Nanobody variants against a YbaB/EbfC family protein

A glutamate on a strand of the YbaB/EbfC family DNA-binding protein from Mycobacteroides abscessus is the meeting point for two loops of a designed nanobody, CDR1 and CDR3.

Target sequence: MTTPTTGQPAVSGPAARSAQEIFESLDDHGKNDFVDKELDDVYDGLDRLIKKLGALKVKVESEDGRMAVTVAYNGRTVELYMDDGLTTQRDHLSLEREANELAALAWKEIQRMRQEIENKAIEFMPPG

Starting nanobody: QVQLVESGGGLVQAGGSLRLSCAASGRTFSRSAMGWYRQAPGKQRELVAAISGDGDTDYGDFVKGRFTISRGNAKNTVYLQMNSLSVEDTAVYYCAAARIASTLDVGLILFGYGYWGQGTQVTVSS

Modelled complex:
Amino acid sequence: MTTPTTGQPAVSGPAARSAQEIFESLDDHGKNDFVDKELDDVYDGLDRLIKKLGALKVKVESEDGRMAVTVAYNGRTVELYMDDGLTTQRDHLSLEREANELAALAWKEIQRMRQEIENKAIEFMPPG
Amino acid sequence: QVQLVESGGGLVQAGGSLRLSCAASGRTFSRSAMGWYRQAPGKQRELVAAISGDGDTDYGDFVKGRFTISRGNAKNTVYLQMNSLSVEDTAVYYCAAARIASTLDVGLILFGYGYWGQGTQVTVSS
């Protein structure tokens, strides 16, 4: 591992010491403990991101607001809303088609959010 | 046929206040994210304030604590309280409601996928 790519803490101002400054001020034992803490923080951050991903749901409404579909992280439709009377006003093939279109939009958004989270997780992983 | 109806715009002196209202009518079934955008002549539309279905808020940087977005008691109604108005706040203010909502970080995906109102003019005179 050549360097941590995402281990640098945010610099908050001239009065605050950076992680680099703190690390350089430590003796050998302190340097080892500092590195162990930084690795634990990275793994804790990854665990939180993975749990957030597993809880992800996206809801998409139809343009007329009479139908909505909610899709979970794994692509399963977990809720379908239809306004009162919709099933008697429209045939089932047109309802299925619109529900599938809404689910596809929800899935597209889920894929965008998954990629964003996965990119953050890659930032935390040590190189090769 | 979801329609967003804005009200409360008008002419106000600098330093004054206005309260904008927006109600979604039609078949809006859930507490979706809603917000306010504005567009001044020759400028891009920009976020003023947004509120998630869960009540989390976000504001454009120019707001600087002067504006407050809140939900009303009626389903899919929001208000924008605008205080300490200046001439730079003159714009058409648009209400928007999200067609897409998520449980992870309230990403207000209003642009391009939202329902939009016709806009209400706010004019601030010195």
């Amino acid at each position: 591992m050549t360097t941590p790519t995402t281990g640098q803490p945010a610099v908050s101002g001239p009065a605050a010491r950076s992680a680099q400054e703190i690390f350089e001020s430590l003796d050998d034992h302190g340097k080892n403990d500092f590195v162990d803490k930084e690795l634990d923080d990275v793994y804790d951050g990854l665990d939180r991101l993975i749990k957030k991903l597993g809880a992800l749901k996206v809801k998409v409404e139809s343009e007329d607001g009479r139908m909505a579909v909610t899709v979970a992280y794994n692509g399963r439709t977990v809720e379908l809303y239809m306004d009162d009377g919709l099933t008697t006003q429209r045939d089932h093939l047109s309802l299925e088609r619109e529900a599938n279109e809404l689910a596809a939009l929800a899935w597209k958004e889920i894929q965008r959010m998954r990629q964003e989270i996965e990119n953050k997780a890659i930032e935390f992983m040590p190189p090769g | 046929q979801v329609q967003l109806v804005e009200s409360g715009g008008g002419l106000v002196q600098a330093g004054g206040s206005l309260r904008l209202s927006c109600a979604a009518s039609g078949r809006t079934f859930s507490r979706s994210a809603m917000g306010w955008y504005r567009q001044a002549p020759g400028k891009q539309r920009e976020l003023v304030a947004a509120i998630s279905g869960d009540g989390d808020t976000d504001y454009g940087d120019f707001v600087k604590g002067r504006f407050t977005i809140s939900r009303g008691n009626a389903k899919n109604t929001v208000y924008l309280q605008m205080n300490s108005l200046s001439v730079e706040d003159t714009a058409v203010y648009y209400c928007a409601a999200a067609r897409i909502a998520s449980t992870l970080d309230v990403g207000l995906i209003l642009f391009g996928y939202g329902y939009w109102g016709q806009g209400t003019q706010v004019t601030v005179s010195s």

Numbering runs sequentially along each chain, not by an antibody scheme, and that glutamate is target Glu61. Binder Ser30, Arg99 and Tyr115 all hydrogen-bond to it. The backbones of binder Arg99, Ala101 and Thr103 pair with those of target Glu61, Lys59 and Lys57, while the CDR3 side chains between them reach toward nearby helices.

All structures and binding outcomes here are computational estimates, and none has been measured. Each trial mutates the template, meaning the best design so far, and is compared with it.

1. What do R27N in CDR1 and Y115H in CDR3 do together? Predicted affinity falls. Binder Arg27 rests against target Gly65, and binder Tyr115 hydrogen-bonds to target Glu61 and the Ser62 backbone. The variant cannot be placed reliably, so its contacts are unknown and neither mutation can be singled out.

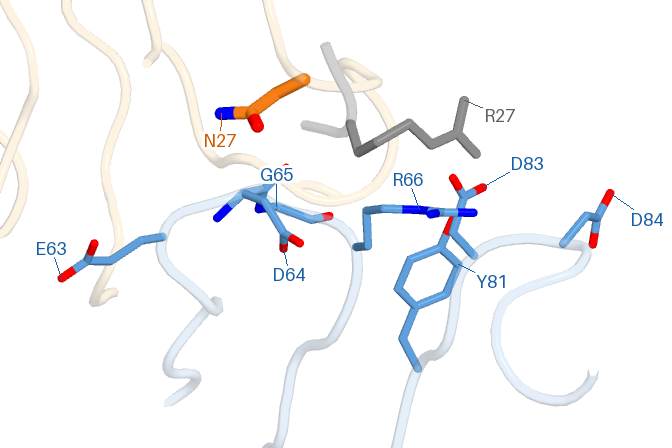
R27N near target Asp64, Gly65 and Asp83, with the old side chain gray, the new one orange and target residues blue. In every panel, a dashed line is a polar contact in that particular model; the text follows the consensus of the predictions, so the two can differ.

2. How does the CDR3 pair R99K and A101R fare? It underperforms in silico. Both positions pair with the target strand through their backbones, at Glu61 and Lys59 respectively. No dependable binding mode emerges, which suggests that side chains can matter even where the backbone makes the bonds.

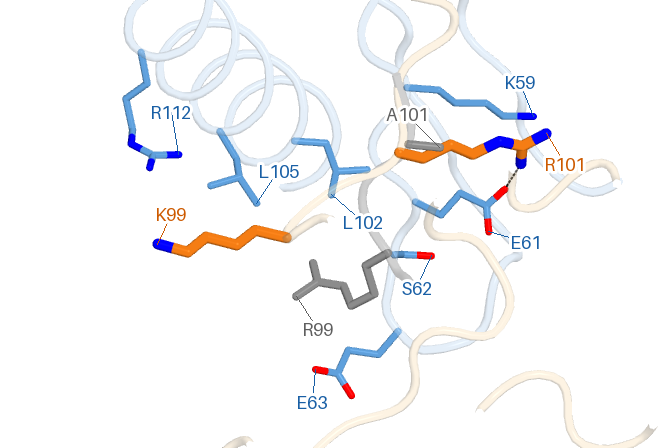
R99K and A101R beside target Lys59, Glu61 and Glu63.

3. What follows from reversing a CDR1 charge with R27E? Predicted affinity falls, and the model finds no convincing arrangement. Binder Arg27 touches Gly65 in a target loop that also carries Glu63 and Asp64, so a glutamate may be repelled there.

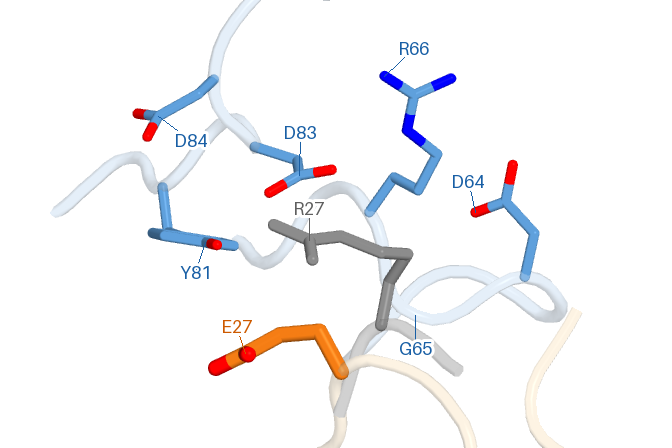
R27E laid onto the template's pose, near target Asp64, Gly65 and Asp83.

4. How does R99K do alone? It underperforms in silico, with no trustworthy pose. Besides its backbone pairing, binder Arg99 makes another hydrogen bond to the target Glu61 backbone and lies against Glu63. Lysine keeps the charge, so arginine's reach or its flat, hydrogen-bonding guanidinium group probably matters.

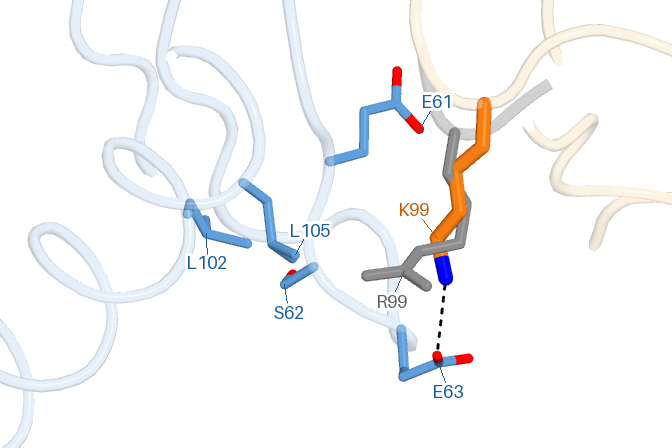
R99K beside target Glu61, Ser62 and Glu63.

5. What is the effect of S32P in CDR1? Predicted affinity is about level, and the template stays. Binder Ser32 only grazes target Glu61, and proline makes no lasting contact, so there seems to be little at stake here in this template.

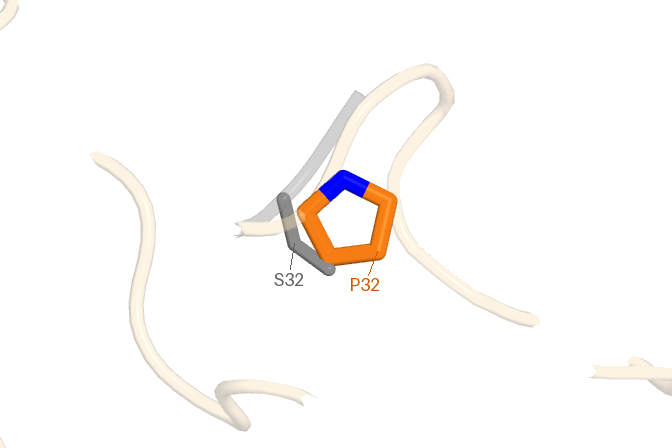
S32P with the old binder laid onto the new pose and no target residue close enough to draw.

6. Where do I100D and L104F in CDR3 leave the design? Predicted affinity falls. Binder Ile100 sits against target Val60 and Glu109, and binder Leu104 against target Lys52 and Leu56, whereas the variant has no reliable placement. A charge beside valine or a bulky ring against the helix could each be responsible.

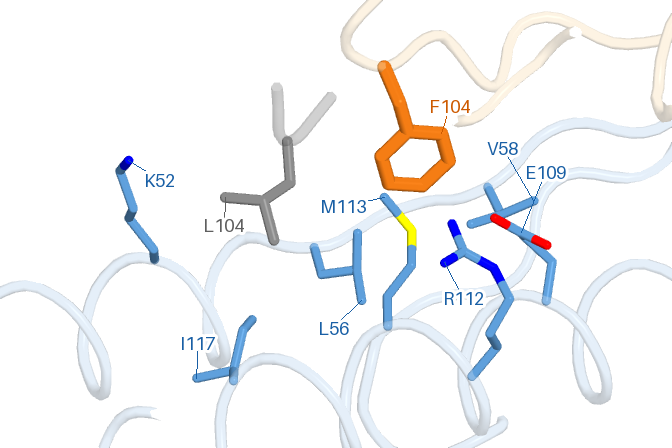
L104F laid onto the template's pose, near target Lys52, Leu56 and Met113.

7. What happens with S30T and S32I in CDR1? The pair underperforms in silico. Binder Ser30 hydrogen-bonds to target Glu61, which binder Ser32 brushes. Two branched side chains might crowd that glutamate, but the new complex is too uncertain to show it.

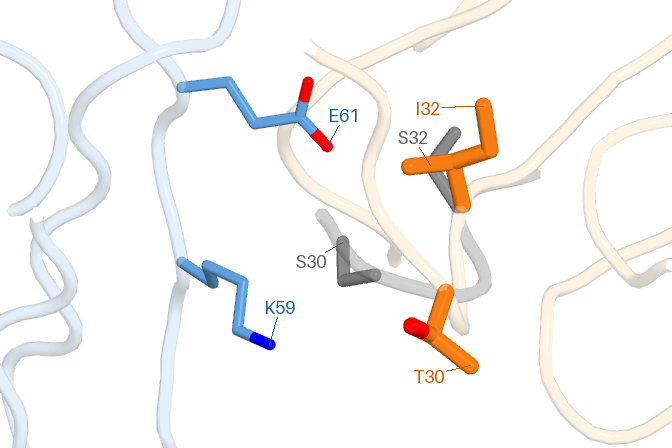
S30T and S32I laid onto the template's pose, beside target Lys59 and Glu61.

8. How does R99H in CDR3 compare with the template? Predicted affinity falls, and no clear pose remains. Histidine is shorter than arginine and mostly uncharged, so it probably cannot reproduce the contacts with target Glu61 and Glu63.

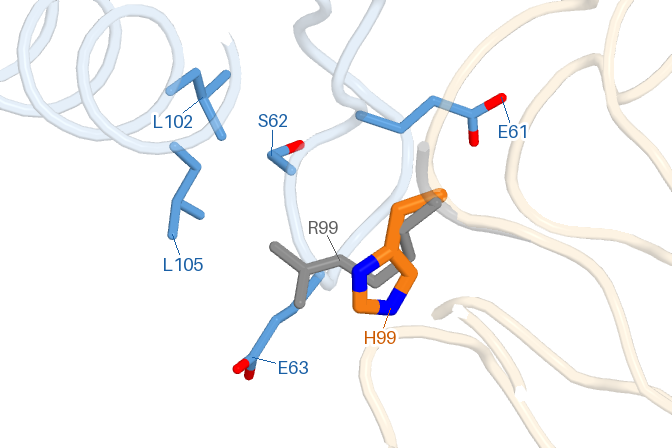
R99H laid onto the template's pose, near target Glu61, Glu63 and Leu105.

9. What does S102L in CDR3 change? Predicted affinity holds about steady, so the mutation is not kept. Binder Ser102 touches only target Met113, while leucine also reaches Leu56 and Val58. The pose shifts, and CDR1 gains contacts with target Asp64 and Lys59. However, binder Thr103 loses hydrogen bonds to the backbones of target Ala55 and Lys57, and binder Leu104 leaves target Lys52. Gains and losses may cancel.

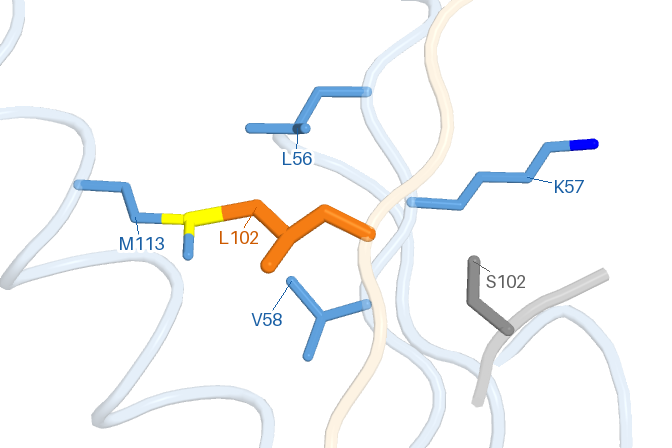
S102L near target Leu56, Val58 and Met113, with the old binder laid onto the new pose.

10. What comes of combining R27N and S30Q in CDR1? This variant underperforms in silico and cannot be positioned with confidence. In the template, these residues touch target Gly65 and hydrogen-bond to target Glu61, respectively. Both replacements are polar, but their lengths may not suit those contacts, and their effects cannot be separated.

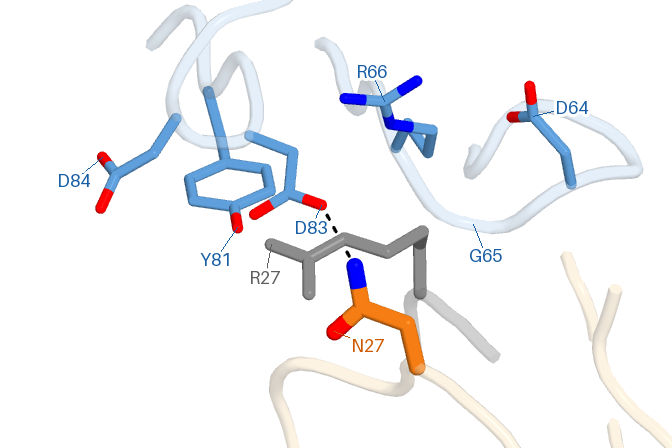
R27N near target Asp64, Gly65 and Tyr81.

11. How do the CDR3 neighbours R99N and I100F fare? Predicted affinity falls, leaving no credible pose. Asparagine may be too short to lie along target Glu63 as arginine does, and phenylalanine may be too large for isoleucine's place on target Val60.

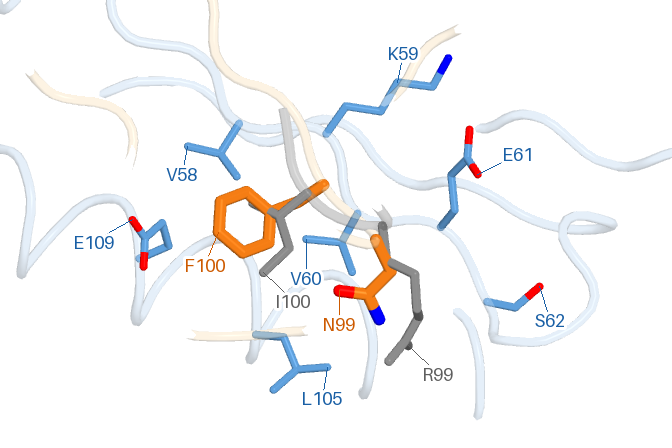
R99N and I100F beside target Val60, Glu61 and Glu109.

12. What does R27Q in CDR1 do? It underperforms in silico, with its contacts unresolved. Glutamine is neutral, so repulsion alone cannot explain the results at this position. The acidic loop around target Gly65 appears to favor arginine's positive charge, its length or both.

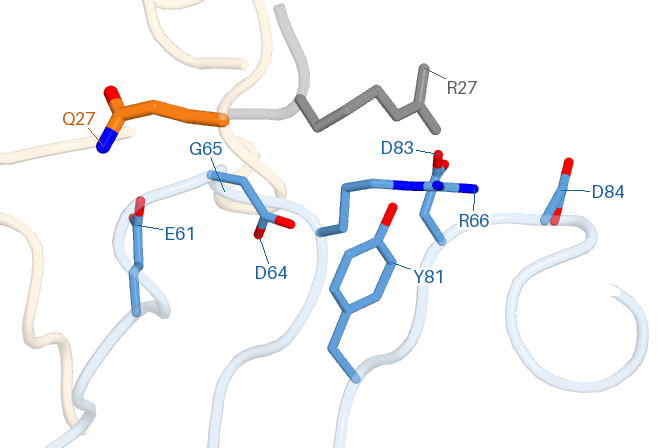
R27Q laid onto the template's pose, near target Glu61, Asp64 and Gly65.

13. What is the result of R27H with T28N in CDR1? Predicted affinity falls. Binder Arg27 leans on target Gly65, which binder Thr28 scarcely reaches, and the variant finds no settled position. Losing arginine could suffice, judging by the single mutations, but T28N is not tested alone.

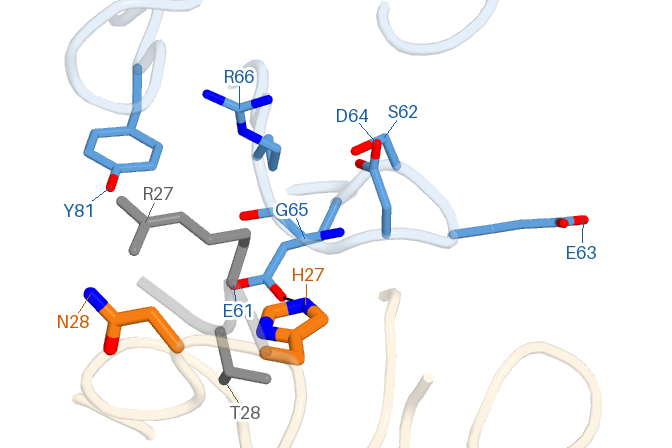
R27H and T28N beside target Glu63, Asp64 and Gly65.

14. How does I100L in CDR3 compare? It underperforms in silico and yields no dependable complex. Leucine matches isoleucine in size and hydrophobicity but branches farther from the backbone. Isoleucine's shape may fit better against target Val60 and Glu109, or better support an extended strand.

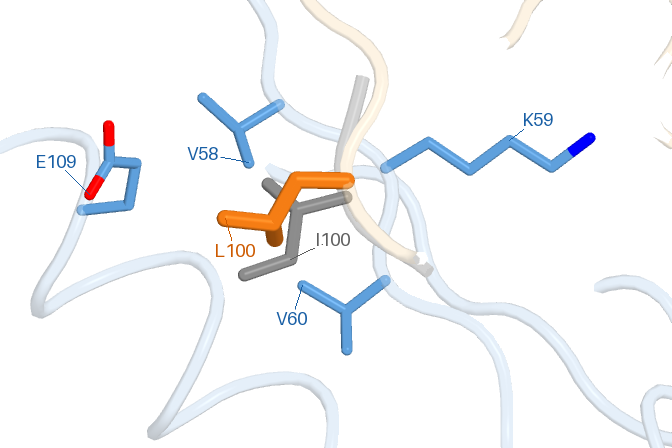
I100L near target Val58, Val60 and Glu109.

15. What do S102I and G114L in CDR3 do together? Predicted affinity rises, and this variant becomes the template. Binder Ile102 adds target Val58 to serine's contact with Met113, while position 114 makes no steady contact before or after. In the shifted pose, binder Arg31 forms a salt bridge with target Glu79 and meets Tyr81, and binder Arg27 reaches target Asp64. Binder Ile100 leaves target Glu109, and binder Thr103 loses the same bonds as in trial 9. Hydrophobic packing may help, but leucine at 102 brings no net gain, and neither mutation is isolated.

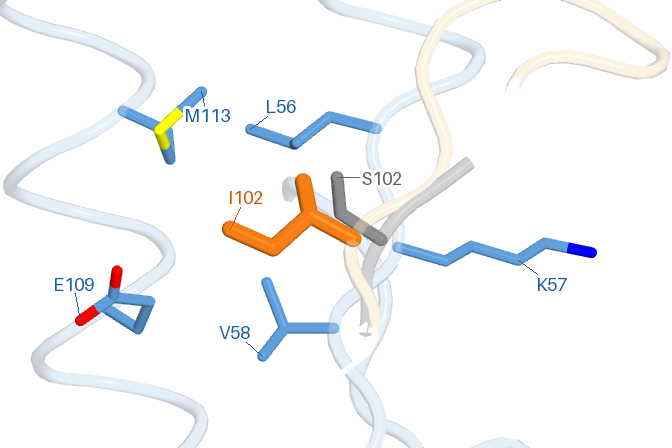
S102I near target Leu56, Val58 and Met113.

16. How do D105P and V106N in CDR3 fare? They outperform the template in silico, and both are carried forward. Binder Asp105 only skims target Lys51, Lys52 and Ala55, whereas proline settles on Ala55. Neither residue at 106 holds a contact here. As the pose shifts, binder Arg99, Ile100 and Ile102 gain packing with target Glu61, Glu109 and Leu56, respectively, and binder Asp54 moves away from the like charge of target Glu79. Proline may stiffen the loop usefully, though the gain belongs to the pair.

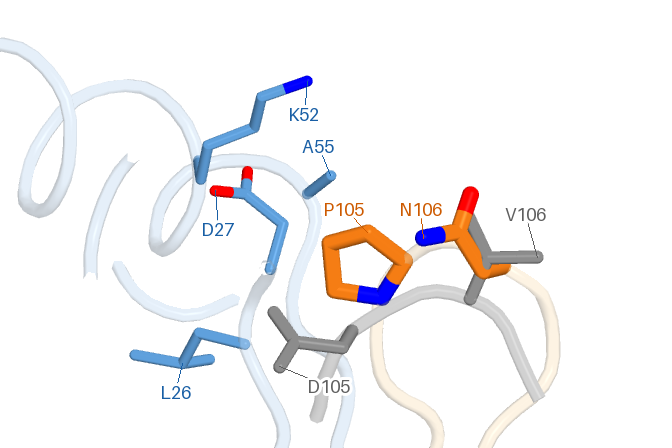
D105P and V106N near target Leu26, Lys52 and Ala55, with the old binder laid onto the new pose.

17. What follows from N106M and I109E in CDR3? Predicted affinity falls, so the template stands. Neither binder position has a steady target contact in this template or in the variant, so direct contacts do not explain the result. The pose moves, bringing binder Pro105 onto target Lys52 but taking binder Ile102 and Leu104 off target Leu56, which may be the cost.

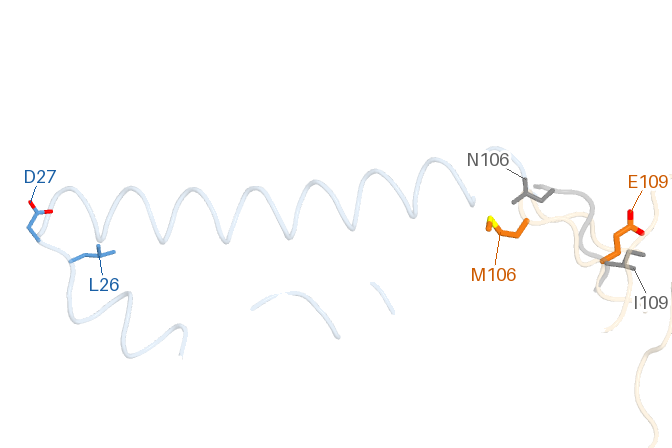
N106M and I109E with target Leu26 and Asp27.

18. What is the effect of F111A in CDR3? The variant outperforms the template in silico and replaces it. Binder Phe111 shares a backbone hydrogen bond with target Ala16, whereas alanine just brushes target Glu109. Binder Ser32 gains a backbone hydrogen bond to target Glu61, and binder Ile100 loses its contact with target Glu109. Removing the ring may let the loops settle, but the contacts do not clearly explain the gain.

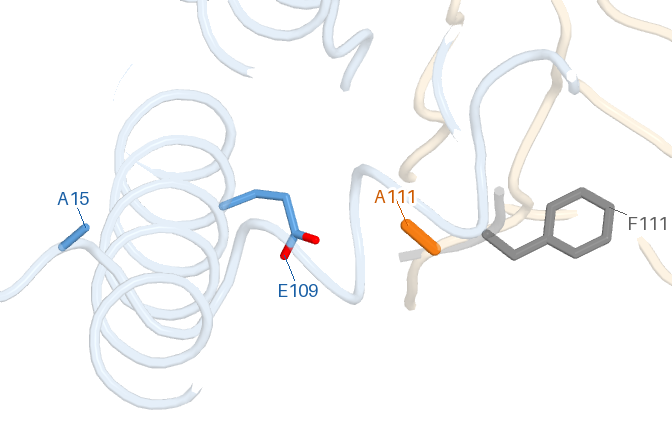
F111A near target Ala15 and Glu109.

The best design overall carries S102I, D105P, V106N, F111A and G114L. It far outperforms the starting nanobody in silico, and its interface is predicted with confidence.

Final nanobody: QVQLVESGGGLVQAGGSLRLSCAASGRTFSRSAMGWYRQAPGKQRELVAAISGDGDTDYGDFVKGRFTISRGNAKNTVYLQMNSLSVEDTAVYYCAAARIAITLPNGLILAGYLYWGQGTQVTVSS

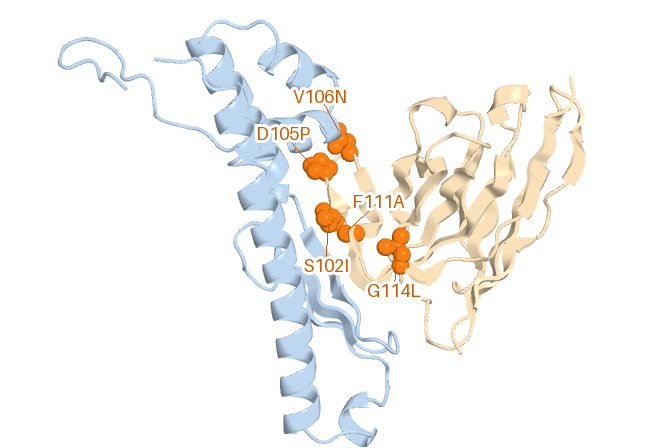
The whole final complex, with the target pale blue, the binder pale orange and side chains that differ from the start as orange spheres.

The predictions favor a CDR3 whose backbone at positions 99, 101 and 103 pairs with target Glu61, Lys59 and Lys57. Along that stretch they favor arginine at 99, beside target Glu63, and isoleucine at 100, on target Val60. In CDR1 they favor Arg27, which in the final model forms a salt bridge with target Glu61 and lies against Glu63 and Asp64. Binder Thr28 and Ser32 add hydrogen bonds to target Asp64 and Glu61, respectively.

Toward the helices, the favored design is nonpolar: binder Ile102 and Leu104 cover target Leu56, with Ile102 also reaching Met113, and binder Pro105 rests on target Lys52 and Ala55. Binder Asn106 hydrogen-bonds to the target Ser25 backbone, and alanine is preferred to phenylalanine at binder position 111. The mutations at 102, 105, 106 and 114 are supported only in pairs.

The predictions argue against acidic or neutral replacements for binder Arg27, and possibly against changes that pull CDR3 off target Leu56. They also disfavor mutations as mild as R99K and I100L, where side-chain shape appears to matter beyond charge or hydrophobicity.